Biochemist: The target is chloramphenicol acetyltransferase from Bacilli: MAVICLEGASAVGKTTTSQEIARKTNAYVVPEVNLLFERPKNEPKTWYLERQVERWQMAQEKQSEYDMVILDGDIFQPLNYNWCFDFKVFNQSLAFIYEFYREELSVGRIKFPDKYFYLYTSHSNLKCRKENDQTRKRGNFEKHLEILEPHQRYYEAVNRFEPQLVHLVEANNIEENIGVIINNSPSSSLDRNSGKLLDNIMYWLEQNKSHY

The starting minibinder is: DDDDDDDDDDDAEEKLSSVYRQLFDLAAMLLSGEGFLTDEQDKEFDKLMEERQELLDKLKKNN

Folding the sequences together gives this model.
């Protein structure tokens, strides 16, 4: 069966949507790293990357049992997170992350999901929420905006290299979001050149700044 | 303040690793759907970014 991925920055209801699909259908949700694993005190530089490979392997194990497997958060998250923060927040270079993923793809321990659903909300909805939250206005809103734009831009760029891989979903209503996801999910796994896709993404990341 | 028994470069590198770990926790909240940072978390993020830069500068001068 297919492995799909839900993505979206905070406040879009990604995890709630994942859990509701699993409650209503025969779907399995692979949670984010922080819910599955405890960070060691002496964390190796590759630790987070290795946990994403484990999340993919969990998804593969569930494909025979469930009609749909949902990654709640991208297994390539270390790549796009680091880029979104212009490599200022995680002690990892683009080359380091790329070399890790390229190796894992080449030996078949990871691949891209069959479909992405990127949940977003409009800038005006965010502004409306900010104006109603007088205690956290400026700092929170500005940091959120600085990350939301490049995060979505990354997934839009992915679509240029692999058309139809990413479905952008305006996160208005949970039942509508679920309907869009179910109706647009592939029924079976897709065979694509994940190495070529990663190489195209890498080239794009080198040519484009997040402006963080 | 006090470091381990290592020299200044090893202590600064340990502090930098701790700073990156804390920054990661806050950054993950921004992207993984935990909502907005609180005002306190926002101030801590800015403080950690300043500490990050200070430690990076110290490590460059020592090398």
């Amino acid at each position: 069966m297919a492995v799909i991925c839900l993505e979206g920055a905070s406040a879009v209801g990604k995890t709630t949507t994942s859990q509701e699909i699993a409650r209503k259908t025969n779907a399995y949700v692979v949670p984010e790293v922080n819910l599955l694993f405890e960070r060691p005190k002496n964390e190796p530089k590759t630790w987070y990357l290795e946990r994403q490979v484990e999340r993919w392997q969990m998804a593969q194990e569930k494909q025979s049992e469930y009609d749909m497997v949902i990654l709640d958060g991208d297994i390539f998250q270390p790549l796009n997170y680091n880029w979104c923060f212009d490599f200022k927040v995680f002690n990892q270079s683009l080359a380091f992350i790329y070399e890790f993923y390229r190796e894992e793809l080449s030996v078949g321990r990871i691949k891209f999901p069959d479909k992405y659903f990127y949940l977003y909300t409009s800038h005006s909805n965010l502004k409306c929420r900010k104006e109603n939250d007088q205690t956290r206005k400026r700092g929170n809103f500005e940091k959120h905006l600085e990350i939301l734009e490049p995060h979505q831009r990354y997934y839009e760029a992915v679509n240029r290299f692999e058309p139809q891989l990413v479905h952008l979903v305006e996160a208005n209503n949970i039942e509508e979001n679920i309907g869009v996801i179910i109706n647009n999910s592939p029924s079976s796994s897709l065979d694509r050149n994940s190495g070529k896709l990663l190489d195209n993404i890498m080239y794009w990341l080198e040519q484009n700044k997040s402006h963080y | 303040d006090d470091d381990d028994d290592d020299d200044d470069d090893d202590d600064a590198e340990e502090k930098l690793s701790s700073v990156y770990r804390q920054l990661f926790d806050l950054a993950a909240m921004l992207l993984s759907g935990e909502g907005f940072l609180t005002d306190e978390q926002d101030k801590e993020f800015d403080k950690l970014m300043e500490e990050r830069q200070e430690l990076l500068d110290k490590l460059k001068k020592n090398n």

Structural biologist: All structures and binding outcomes here are computer predictions rather than measurements.

Biochemist: What does L31F do to the binder?

Structural biologist: Predicted affinity holds steady, so the parent stays. L31, in the first helix, nestles among target Y81, F85, I147 and H151. Phenylalanine also reaches target C84 and L148, so this largely hydrophobic pocket seems to accept extra bulk without rewarding it.

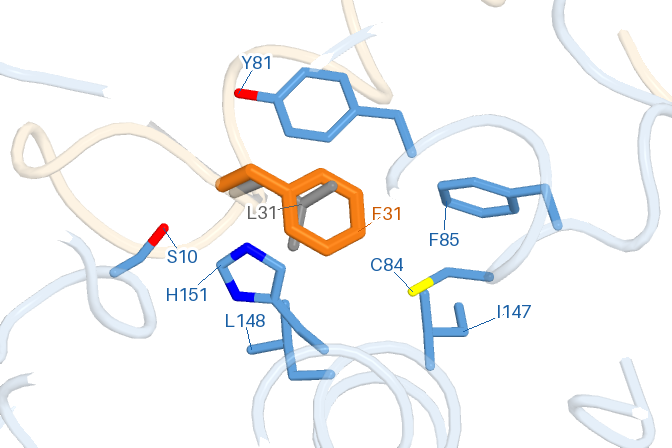
L31F near target Y81, F85, I147 and H151, with the old side chain gray, the new one orange and target residues blue. These views use one predicted model apiece and draw its polar contacts as dashes; only those that persist from model to model count as bonds in the text.

Biochemist: And E34S/L37V/T38L/R52M?

Structural biologist: Predicted binding is much weaker, with no reliable placement of the binder. The three loop positions had little target contact, whereas R52, in the second helix, hydrogen-bonded to the backbone of target K88. Methionine's side chain cannot do that, though the blame could be shared.

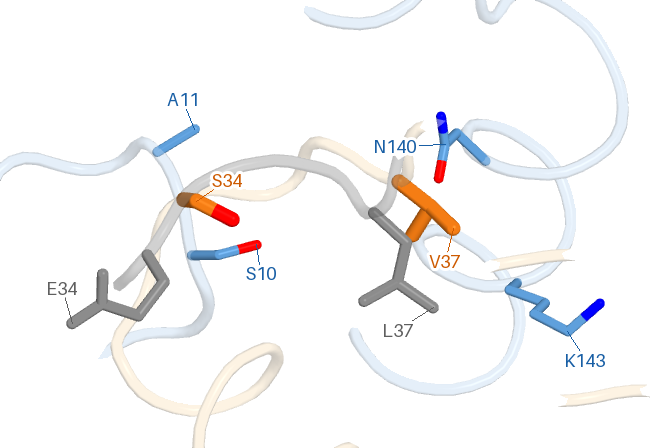
L37V and E34S overlaid on the earlier pose, near target S10, A11, N140 and K143.

Biochemist: How does F24W/D39E fare?

Structural biologist: Predicted affinity rises, and this becomes the parent. In the first helix, F24 lay against target Y48 and F90; tryptophan also covers Y81, N82 and V89. Position 39, in the second helix, leaves target R136 and only grazes K137. The broader ring is the likelier contributor, but the changes come together.

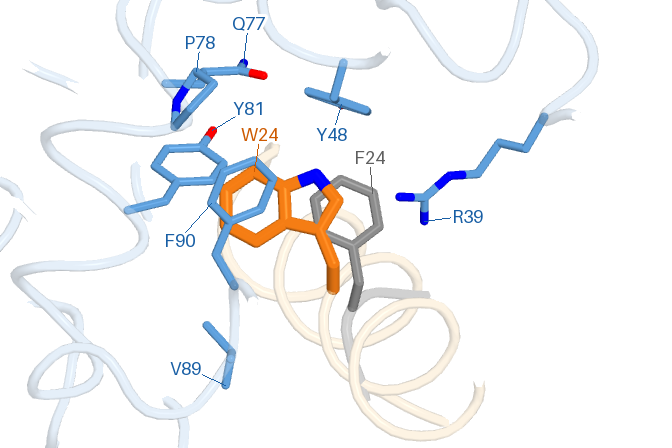
F24W among target Y48, Y81, V89 and F90.

Biochemist: What about L31W?

Structural biologist: Predicted binding is about the same, and leucine stays. Tryptophan hydrogen-bonds to target E7 and reaches G8, A9 and L148, but gives up F85 and a backbone hydrogen bond to Y81. The trades may cancel.

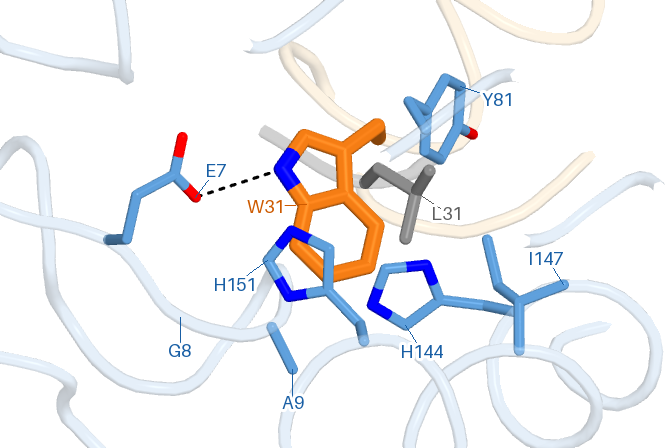
L31W beside target E7, A9, Y81 and I147.

Biochemist: And F45L, in the second helix?

Structural biologist: Predicted affinity rises sharply, giving a new parent. Phenylalanine touched target F85, V89 and K143, while leucine keeps only F85. Elsewhere, binder L31 gains target C84 and binder L37 gains target H144. Perhaps the smaller side chain lets the binder settle better; its own contacts don't explain the gain.

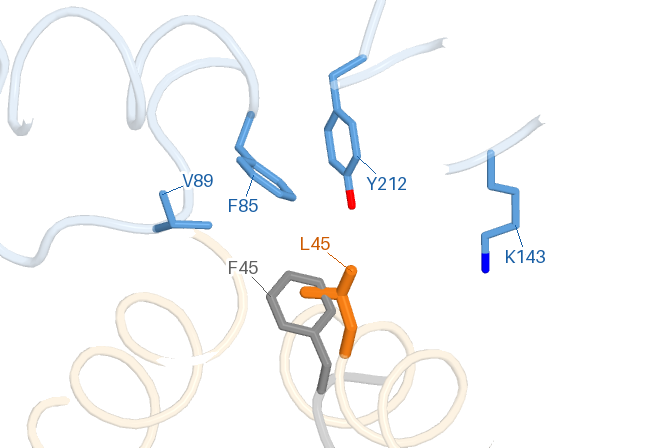
F45L near target F85, V89 and K143.

Biochemist: What happens with R21D/W24V/E34T/R52W?

Structural biologist: Predicted binding is far weaker, with no dependable docking, so we keep the parent. Aspartate puts a negative charge where R21 paired with target E43. Valine is too small to span W24's aromatic patch and cannot hydrogen-bond to target Y48. R52's link to target K88 is also at stake, so no single culprit emerges.

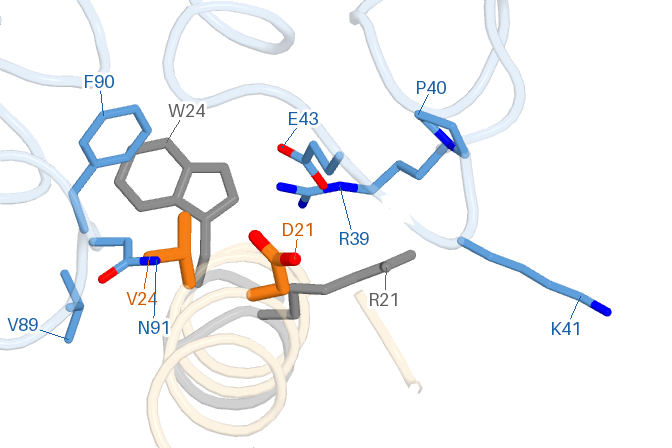
W24V and R21D overlaid on the earlier pose, near target R39, E43, V89 and F90.

Biochemist: And E34K alone?

Structural biologist: Predicted affinity falls, and the change is dropped. This loop glutamate had no stable partner, and lysine merely brushes target S10, E32 and N34. Binder W24 and A27 both lose target V89, suggesting an unfavorable shift of the first helix.

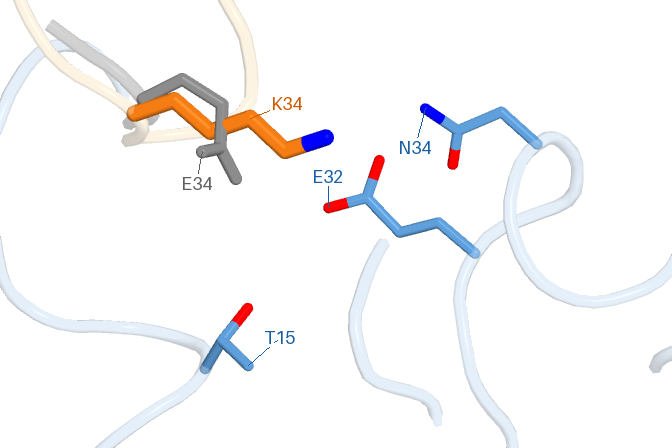
E34K near target T15, E32 and N34.

Biochemist: What does A28K/M49F give?

Structural biologist: Predicted binding barely moves, so the parent stands. In the first helix, K28 retains alanine's contact with target Y81 and adds a salt bridge to E32 and a hydrogen bond to Y48. In the second, F49 keeps target K88 but exchanges Y212 for F85 and V89. Losses elsewhere, including binder L31 against target C84, may offset these additions.

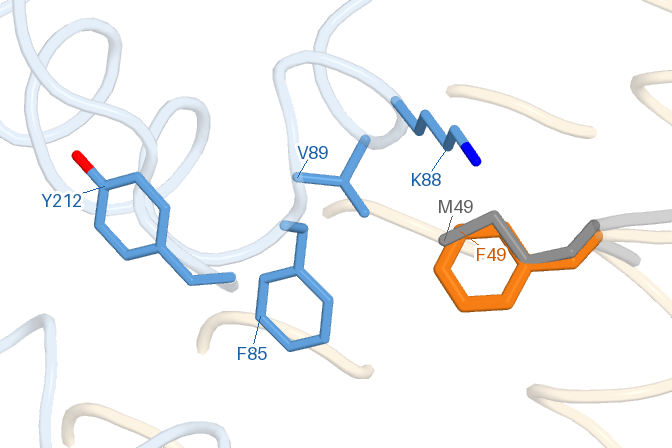
M49F near target F85, K88, V89 and Y212.

Biochemist: How about D6E/A28K/S32G/F36Y?

Structural biologist: Predicted binding is stronger, and all four changes carry forward. K28 again pairs with target E32, now also hydrogen-bonding to N34, while position 6 remains without a partner. G32 loses serine's backbone bond to target K14, and Y36 leaves the target's L126, F141 and H144 for R138.

Binder L31, G33 and L37 gain backbone hydrogen bonds to target A9, S10 and G139, respectively. Glycine's flexibility may help the loop rearrange, but no change is isolated.

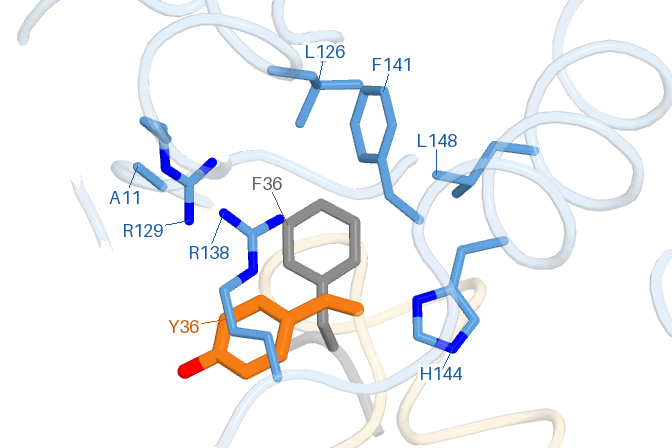
F36Y near target L126, R138, F141 and H144.

Biochemist: What follows from R52D?

Structural biologist: Predicted affinity falls steeply, so arginine stays. It lay along target K88 and bonded to its backbone, whereas the short aspartate only skims V89. Binder W24 also loses its hydrogen bond to target Y48. Arginine's reach and hydrogen-bond donors appear to steady the wider interface.

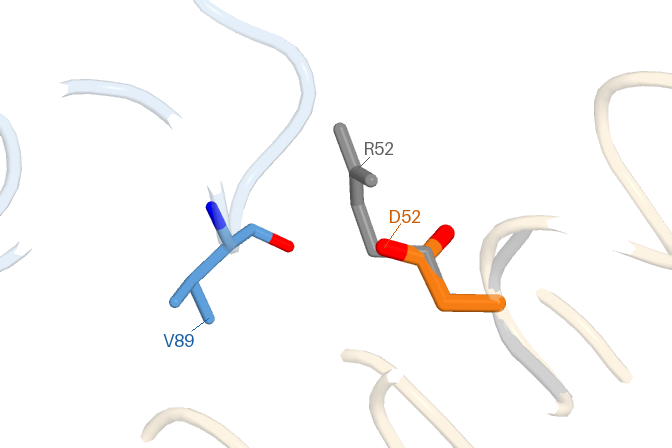
R52D near target V89, with the old binder overlaid on the new pose.

Biochemist: And the reversion E39D?

Structural biologist: Predicted affinity is essentially unchanged, and the parent keeps glutamate. Aspartate still touches target K137, trading a backbone bond there for a hydrogen bond to N140. Either acid seems acceptable, which points toward W24 as the source of their earlier joint gain.

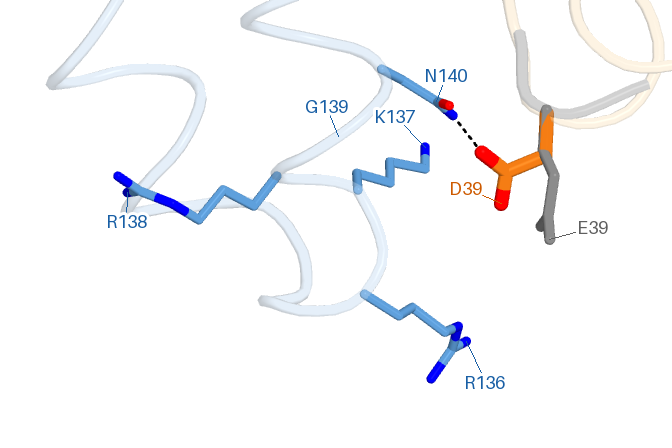
E39D beside target K137 and N140.

Biochemist: What about R21K/E34D/D42N/D46E?

Structural biologist: This mutant's predicted binding is much weaker, and it is set aside. K21 loses arginine's salt bridge to target E43. In the second helix, D42 and D46 both paired with target K143; neutral N42 keeps hydrogen bonds to N140 and H144 but loses that pairing, and E46 finds no steady partner. D34 gains a backbone bond to target R129. Together, these conservative changes probably cost too much charge pairing.

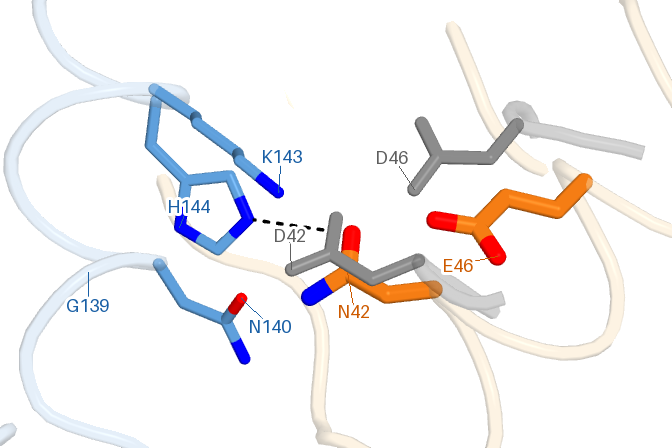
D42N and D46E near target N140, K143 and H144.

Biochemist: And S17G/G33I/E34L/D42N?

Structural biologist: Predicted affinity drops heavily, with no trustworthy arrangement of the complex, so the parent remains. Glycine at 17 may loosen the first helix, isoleucine may distort the loop where G33 bonded to target S10, and N42 lacks the charge for target K143. These possibilities can't be separated.

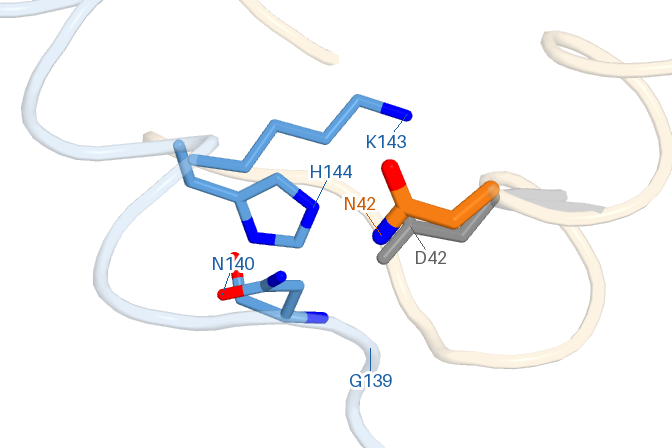
D42N overlaid on the earlier pose, near target G139, N140, K143 and H144.

Biochemist: How does K28A/L31M/D42I/L45E do?

Structural biologist: Far weaker binding is predicted, and none is kept. A28 loses the salt bridge to target E32, and I42 loses aspartate's bonds to target N140, K143 and H144. Both M31 and the charged E45 lose target F85. Polar and hydrophobic contacts go together, and either could matter.

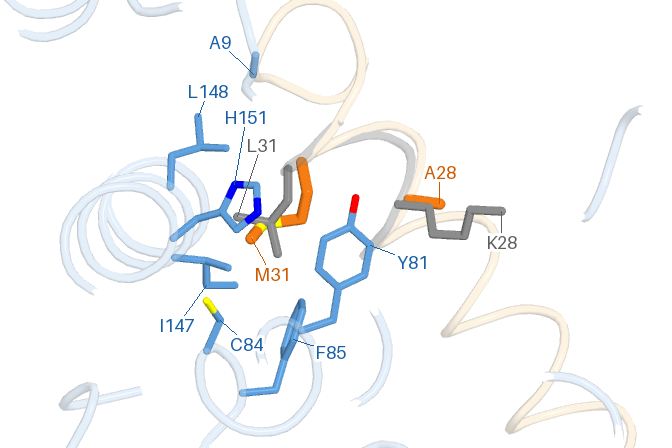
L31M and K28A near target Y81, C84, F85 and I147.

Biochemist: What of R21Q/L23N/W24A/L31V?

Structural biologist: Predicted affinity plunges, no convincing pose emerges, and the parent stays. Glutamine lacks the charge to pair with target E43, and asparagine puts a polar group where L23 met target V89. Shrinking W24 and L31 as well probably strips much of the first helix's hydrophobic grip.

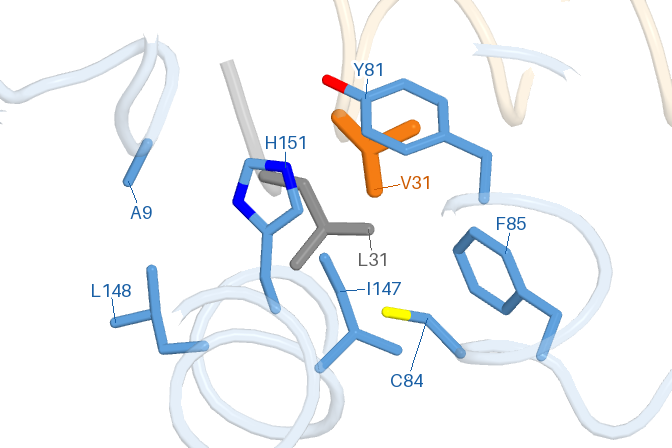
L31V near target Y81, F85, I147 and H151.

Biochemist: And L31K by itself?

Structural biologist: Predicted binding is drastically weaker, with the binder's position uncertain, so leucine remains. Lysine would bring a charge among target Y81, F85, I147 and L148. Since aromatic replacements were tolerated on earlier parents, burying that charge is the likely problem.

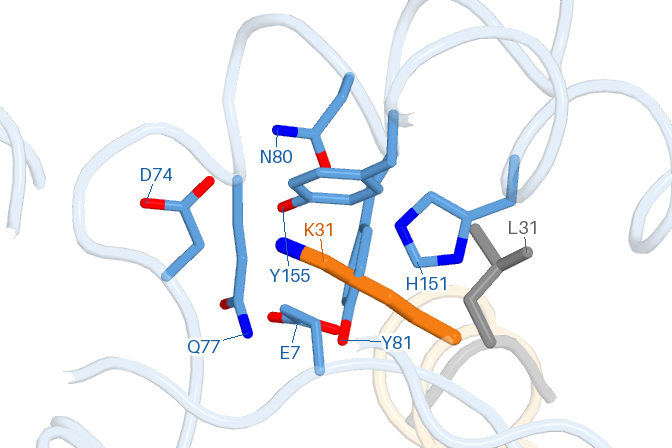
L31K overlaid on the earlier pose, near target E7, D74, Y81 and H151.

Biochemist: What does Y36E do?

Structural biologist: Predicted affinity falls, so tyrosine stays. It rested against target R138, while glutamate forms salt bridges with R129, R136 and R138. However, binder L23 and W24 lose target V89. Exposed salt bridges compete with water and may not repay that lost packing.

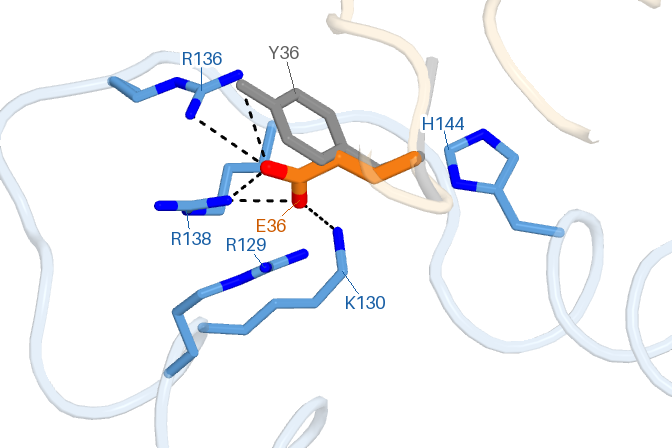
Y36E near target R129, R136 and R138.

Biochemist: Which design comes out best?

Structural biologist: The one carrying D6E/F24W/A28K/S32G/F36Y/D39E/F45L, with a confidently modelled interface and much stronger predicted binding than the start: DDDDDEDDDDDAEEKLSSVYRQLWDLAKMLLGGEGYLTEEQDKELDKLMEERQELLDKLKKNN

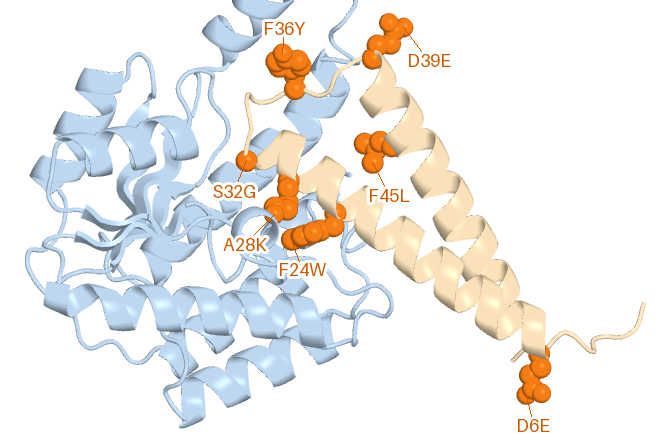
The final complex, with the target pale blue, the binder pale orange and side chains that differ from the start as orange spheres.

Biochemist: So what does this target want from a binder?

Structural biologist: The predictions favor a hydrophobic core: a broad aromatic at binder 24 against target Y48, Y81, V89 and F90, leucine or an aromatic at 31 near target F85 and I147, and leucine over phenylalanine at 45. Around it, they favor arginine at 52 for the backbone of target K88, and tyrosine over glutamate at 36.

With less certainty, since these changed only in groups, they favor R21 for target E43, K28 for target E32, D42 and D46 for target K143, and a glycine-rich turn beside target A9 and S10.

They argue against lysine at 31 or 34, aspartate at 52, and probably small residues at 24. Extra contacts or salt bridges alone do not ensure stronger predicted binding, especially when existing packing is lost.